Client: The target is a DUF5104 domain-containing protein from Alphaproteobacteria, or possibly one domain of it: MRRFVKTGMMLAASLLLWSCAGETINAKRGGIMKTDAELRREDVSDYMTYLKLTKEIGPLDQDYILLSFRLIREMVLDDMFKDRPERVKIALRDVLNYHPTAEVRPAIVHEAVEHELMNTESMWVVDGSVPYEYVLDVELGEIPIKNDDQSEDKALSVMLVLFDIKGNQVGEWFGFMKREKGGKSWY

My starting design is a 65-residue minibinder: MIYIFDDGIFLFSRRPGRPPLLPDLTPEQLRMFLEAFAYFFLQKAFYRLFGSDPDYDFDEFRRRQ

The predicted pose of the binder on its target:
Amino acid sequence: MRRFVKTGMMLAASLLLWSCAGETINAKRGGIMKTDAELRREDVSDYMTYLKLTKEIGPLDQDYILLSFRLIREMVLDDMFKDRPERVKIALRDVLNYHPTAEVRPAIVHEAVEHELMNTESMWVVDGSVPYEYVLDVELGEIPIKNDDQSEDKALSVMLVLFDIKGNQVGEWFGFMKREKGGKSWY
Amino acid sequence: MIYIFDDGIFLFSRRPGRPPLLPDLTPEQLRMFLEAFAYFFLQKAFYRLFGSDPDYDFDEFRRRQ
Repeated sequence: MRRFVKTGMMLAASLLLWSCAGETINAKRGGIMKTDAELRREDVSDYMTYLKLTKEIGPLDQDYILLSFRLIREMVLDDMFKDRPERVKIALRDVLNYHPTAEVRPAIVHEAVEHELMNTESMWVVDGSVPYEYVLDVELGEIPIKNDDQSEDKALSVMLVLFDIKGNQVGEWFGFMKREKGGKSWY
Repeated sequence: MIYIFDDGIFLFSRRPGRPPLLPDLTPEQLRMFLEAFAYFFLQKAFYRLFGSDPDYDFDEFRRRQ
């Protein structure tokens, strides 16, 4: 199936509807972008090493974890978490893989997300038996890419969706990552 | 908010009642982002329609945390 033609037409209509609520689609957050190499080497290396030694994680697990960490960093910078007297209690639900493959293990991504949330110093992860303010979903996806040499690679996606205790969505953070040629680990 | 990294990582955030923040993208970059976003939602729709239990026992793993 040609992935670009079908998906582009359907998504464009949906996003145009959502963009009508905003003031501008061109707005950007200037000055906060970093090279991916800087972020990968500095931000995850110690914990990723721990996971490699204890959990035998594969390159795909590592890439989903990296993308998830970046989304968590964006989420915790949101002003809804600022000026809180205590850490915000989050119920982290199961990681959902919308393109189920035996190569990614959702439980490892869940453990890594839980670790990173606790590490932010802005949040506590609770198991739902403790009173909590928000529920967080982690959703994994894959996009096939056809290269010029007719080979196929994967692009990875993660979405964080935050709900309040009434079930209203209060935010979402979506990340899309095109894997490097060859699919090797980036650390 | 959306960040564009040298290796093609795109990030998007949205809050109810706030405009989404998009970087100043070329038309080609915007198209690639929109296609990724559309494909993700199609995958989500397929998952919900055909409901899947991965072979992995996720609940057992959670109990051991």

What is the site like?

Consultant: It spans strands, helices and loops of the target, mixing aromatic and aliphatic side chains with charged ones, mostly acidic. All structures and binding effects here are a prediction model's presumably reasonable guesses, not measurements.

Client: Does swapping binder proline 19 to alanine and glutamine 65 to arginine give better affinity than the start?

Consultant: No, predicted affinity is about equal. Both positions are in loops, and neither design can be placed confidently on the target, so contacts explain nothing. The start remains the reference, our best design so far.

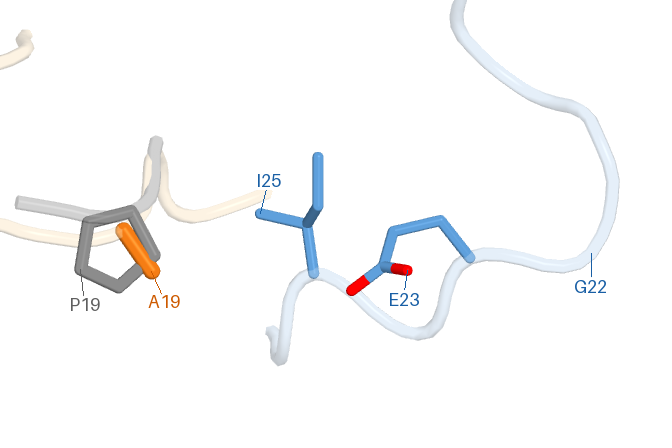
Proline 19 to alanine, with the old side chain gray, the new one orange, and target Gly22, Glu23 and Ile25 blue. The close-ups each come from a single predicted structure, whose polar contacts are dashed; only those that persist from model to model count as bonds in the text.

Client: Would leucine 11 to isoleucine, phenylalanine 37 to leucine and lysine 44 to arginine improve our hit?

Consultant: Yes, a predicted improvement, and the new reference. The binder now has a credible placement. In its second strand, Ile11 rests against target Arg70, Leu71 and Glu74. In its helix, Leu37 meets target Leu16 and Phe174, while Arg44 touches target Tyr98 and forms a salt bridge with Glu139. No single swap can take the credit.

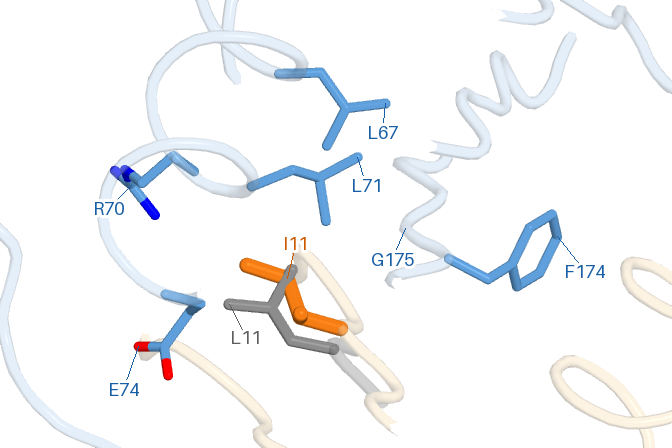
Leucine 11 to isoleucine, with target Arg70, Leu71 and Glu74.

Client: What do isoleucine 11 to asparagine, proline 20 to glycine and phenylalanine 33 to arginine do to affinity?

Consultant: They reduce predicted affinity, so we drop them. The binder shifts, and Asn11 leaves the target helix for Trp173. Loop position 20 loses target Ser19 and Cys20, although helix residue Arg33 leans on target Phe176, which phenylalanine only grazed. Polar asparagine may suit target Leu71 poorly, but its effect is not isolated.

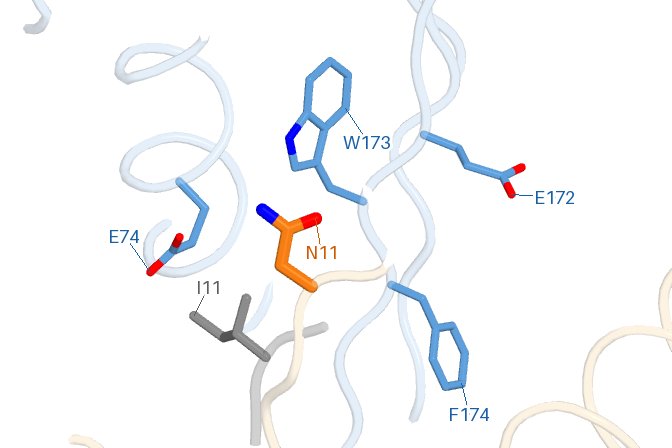
Isoleucine 11 to asparagine, old binder overlaid on the new pose, with target Glu74 and Trp173.

Client: Are phenylalanine 10 to valine and phenylalanine 41 to arginine worth keeping?

Consultant: Yes, modelled binding improves, and both enter the reference. The pose moves, but Val10 retains the backbone hydrogen bond and packing with target Phe176. Helix position 41 trades contact with target Met159 for a salt bridge to Glu172. That charge pairing plausibly helps, though the smaller valine may contribute too.

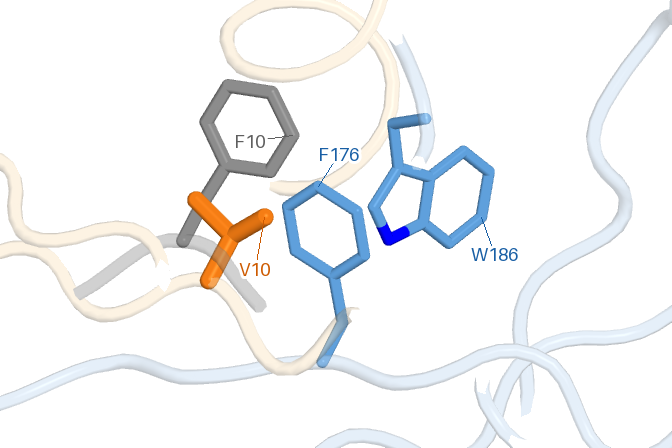
Phenylalanine 10 to valine, with target Phe176 and Trp186.

Client: Do phenylalanine 5 to methionine and arginine 15 to glutamine give better affinity than the reference?

Consultant: No, computed affinity is about equal, and the reference stands. Met5, in the first strand, lies against target Arg70 as phenylalanine did. Loop residue Gln15 still touches target Asp78 but loses the salt bridge to it and the contact with Met80, at little apparent cost.

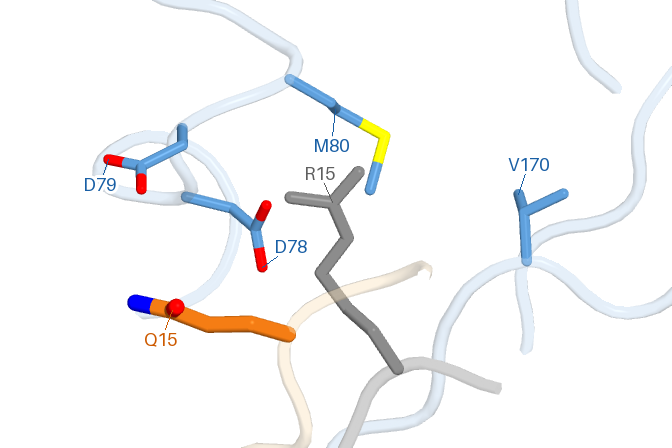
Arginine 15 to glutamine, with target Asp78, Asp79 and Met80.

Client: Would arginine 14 to serine be an improvement?

Consultant: No, it is predicted to be a lateral change, so Arg14 stays. Serine gives up the salt bridge to target Glu172 but keeps their backbone hydrogen bond as the pose shifts. The backbone seems to matter more than the side chain at this strand position.

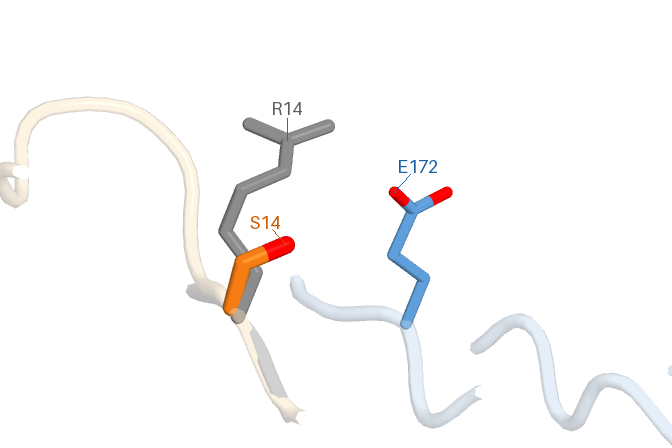
Arginine 14 to serine, old binder overlaid on the new pose, with target Glu172.

Client: What happens to affinity with phenylalanine 5 to methionine and arginine 15 to valine?

Consultant: It stays about level in the prediction, and neither swap is kept. Met5 only brushes target Arg70. Val15 keeps target Met80 but loses Asp78, which pairs with binder Arg18 instead, perhaps compensating.

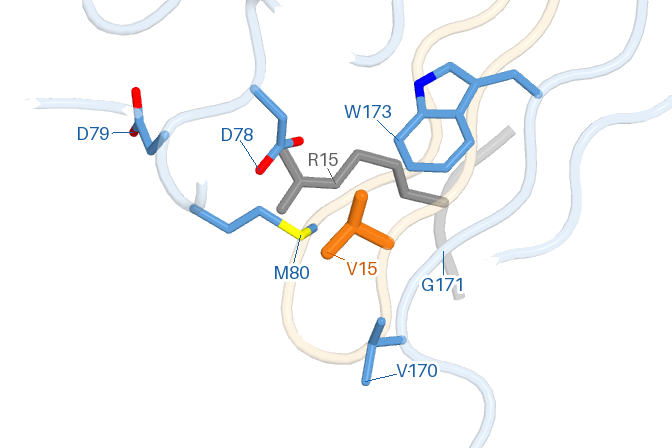
Arginine 15 to valine, with target Asp78, Asp79 and Met80.

Client: Would tyrosine 39 to leucine and serine 52 to alanine be worth adopting?

Consultant: Not especially; expected binding barely changes, so we leave them. Despite a shifted pose, helix residue Leu39 covers target Ile143 and Pro144 as tyrosine did, suggesting that a nonpolar surface suffices. Loop position 52 loses only a glancing contact with target Pro100.

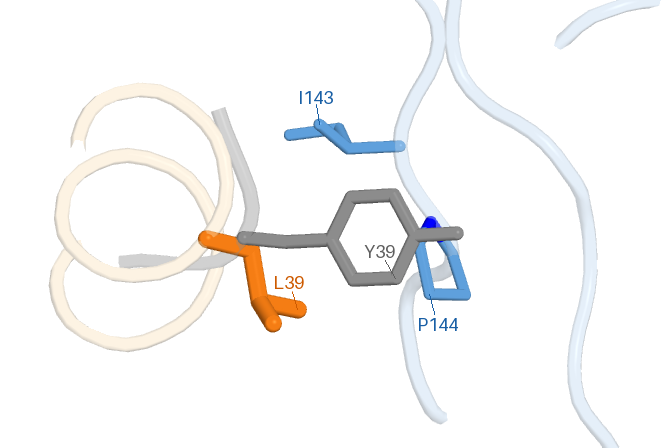
Tyrosine 39 to leucine, old binder overlaid on the new pose, with target Ile143 and Pro144.

Client: Does the round with tyrosine 3 to arginine and phenylalanine 33 to alanine give better affinity?

Consultant: Yes, better predicted affinity, making this the reference. Position 3, in the first strand, exchanges contact with target Arg40 for a salt bridge to Glu74. Ala33 gives up most of the old ring's packing against target Phe174 and Phe176, while binder Phe12 gains contact with target Phe174. The charge pair, reduced crowding, or both could be responsible.

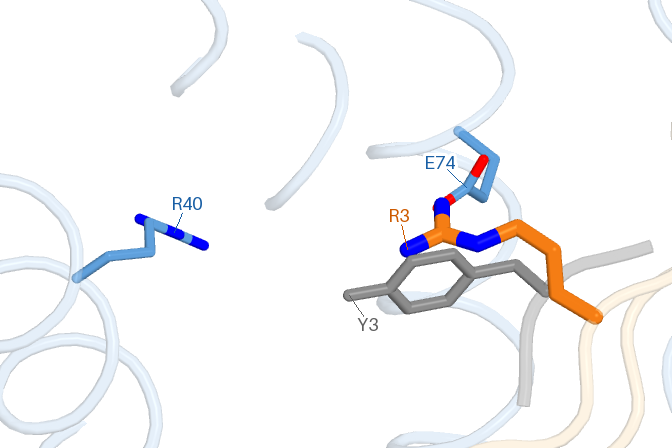
Tyrosine 3 to arginine, with target Arg40 and Glu74.

Client: Would proline 16 to leucine, phenylalanine 40 to glycine and arginine 44 to lysine improve on that?

Consultant: No, a predicted setback, and none is kept. Binder Phe40 spreads across target Tyr98, Glu139, Leu140, Gly141, Ser157, Met159 and Phe174; glycine merely skims Ile143 and Phe174, and the binder moves. Leu16 adds a backbone hydrogen bond to target Val170, and Lys44 preserves the salt bridge to target Glu139. Losing the ring is the likeliest cause, and glycine also tends to destabilize helices.

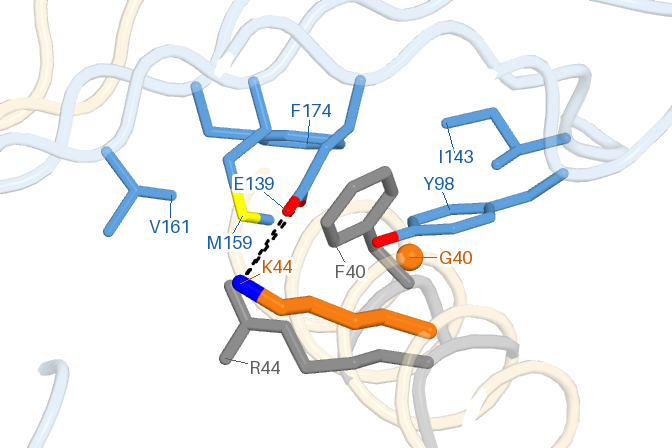
Phenylalanine 40 to glycine and arginine 44 to lysine, old binder overlaid on the new pose, with target Tyr98, Glu139, Met159 and Phe174.

Client: What does arginine 44 to lysine do by itself?

Consultant: It leaves computed affinity about the same, so Arg44 stays. Either long, positive side chain reaches target Tyr98 and pairs with Glu139. This swap alone therefore seems unlikely to explain the previous round.

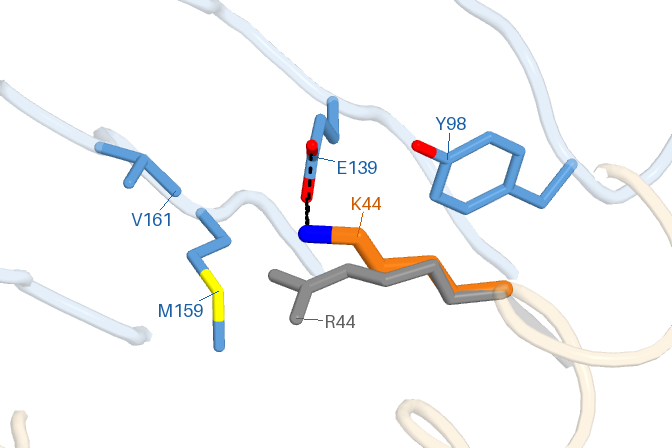
Arginine 44 to lysine, with target Tyr98 and Glu139.

Client: Is proline 16 to histidine worth keeping?

Consultant: Not especially; modelled binding hardly moves, and Pro16 remains. Histidine keeps this loop against target Val170 and adds a backbone hydrogen bond, as leucine did. Unlike proline, both have a backbone NH to donate, but the extra bond brings no evident gain.

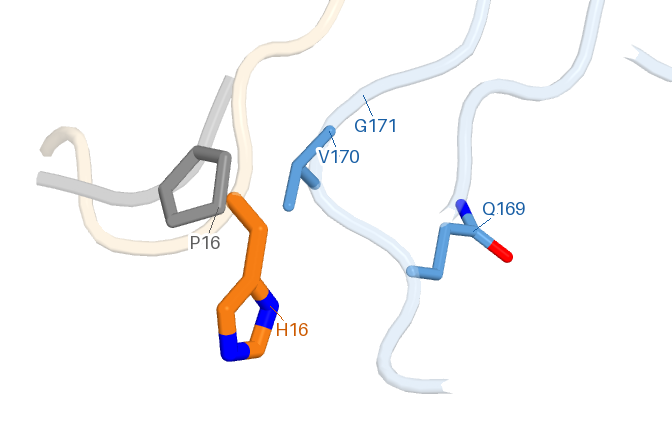
Proline 16 to histidine, old binder overlaid on the new pose, with target Gln169, Val170 and Gly171.

Client: Do isoleucine 9 to aspartate and arginine 15 to tyrosine beat the reference on affinity?

Consultant: No, predicted affinity is poorer, so both are dropped. Strand residue Asp9 still touches target Arg70 and Met177, even adding a salt bridge to Arg70. Tyr15 loses the bridges to target Asp78 and Asp79 and finds no lasting partner. A charge beside methionine may be costly, or the loop may need the foothold that glutamine and valine preserved; this round cannot separate the two.

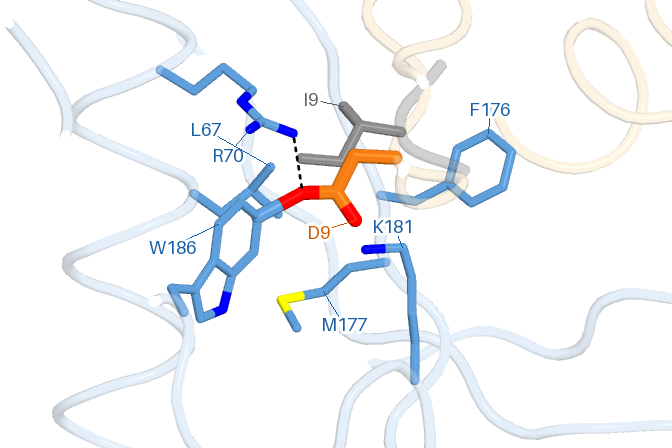
Isoleucine 9 to aspartate, with target Leu67, Arg70 and Met177.

Client: Would phenylalanine 12 to isoleucine improve our hit?

Consultant: Yes, a computed improvement, and it joins the reference. Both residues make a backbone hydrogen bond with target Phe174 and rest against it, so the contacts do not explain the gain. Isoleucine branches close to the backbone and favors strands, which might steady the pairing or fit the ring better.

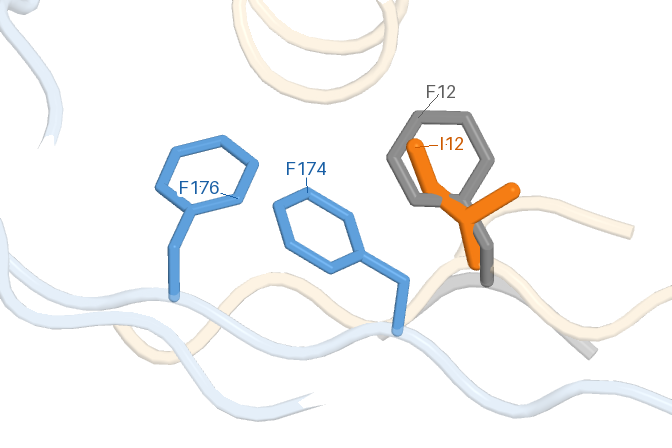
Phenylalanine 12 to isoleucine, with target Phe174 and Phe176.

Client: What do arginine 14 to serine and aspartate 55 to glutamate do to affinity?

Consultant: They leave predicted affinity much as it is, and the reference holds. Ser14 stops packing against target Glu172 but again retains the backbone bond. Loop position 55 has no consistent target partner with either acid.

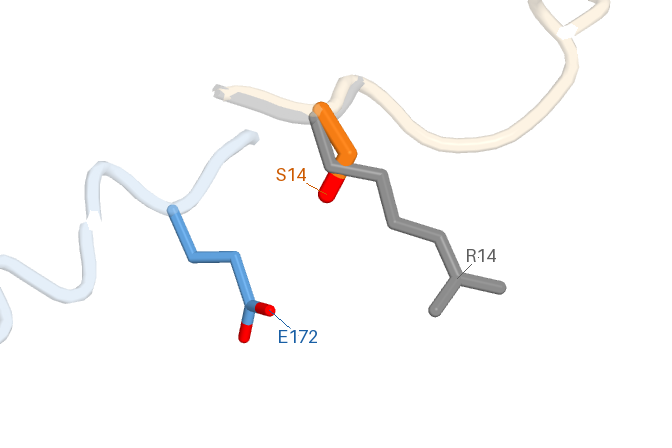
Arginine 14 to serine, with target Glu172.

Client: Would arginine 14 to serine with arginine 15 to lysine be worth adopting?

Consultant: Not especially; expected binding barely changes, so neither is kept. Ser14 holds its backbone bond to target Glu172. Lys15 still pairs with target Asp78 but loses Asp79, Met80 and Val170, and binder Arg18 also loses target Asp79. Those extra contacts appear dispensable.

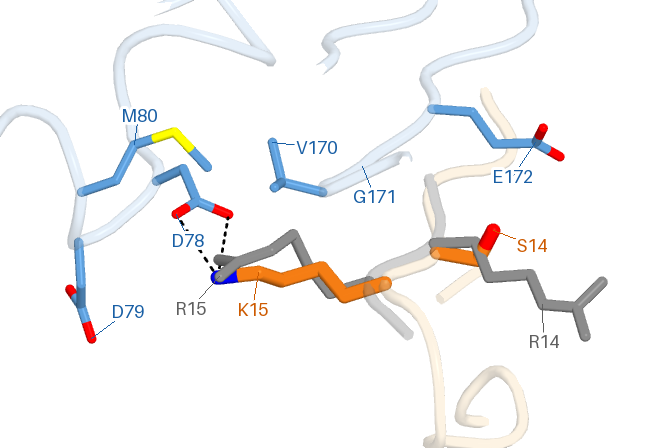
Arginine 14 to serine and arginine 15 to lysine, with target Asp78, Asp79, Met80, Val170 and Glu172.

Client: Which design is best overall?

Consultant: The reference carrying Arg3, Val10, Ile11, Ile12, Ala33, Leu37, Arg41 and Arg44. It has a confidently modelled interface and is predicted to bind far better than the start: MIRIFDDGIVIISRRPGRPPLLPDLTPEQLRMALEALAYFRLQRAFYRLFGSDPDYDFDEFRRRQ

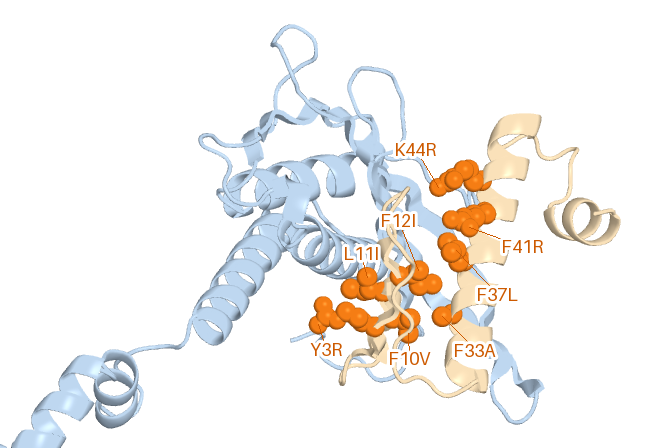
The whole final complex, target pale blue and binder pale orange, with side chains that differ from the start as orange spheres.

Client: So what does this target want from a binder?

Consultant: The predictions favor a strand whose positions 10, 12 and 14 pair through the backbone with target Phe176, Phe174 and Glu172. Branched nonpolar side chains suit binder positions 9 to 12, though only Ile12's benefit is isolated. The binder helix supplies a large ring at 40, facing target Tyr98, Met159 and Phe174, with hydrophobic support at 37 and 39.

Around that core, they favor positive side chains at binder positions 3, 41 and 44, opposite target Glu74, Glu172 and Glu139 respectively. Lysine serves at 44, serine at 14, and several residues at 15. The swaps to avoid, each seen only in combination, are glycine at 40, aspartate at 9, asparagine at 11 and tyrosine at 15.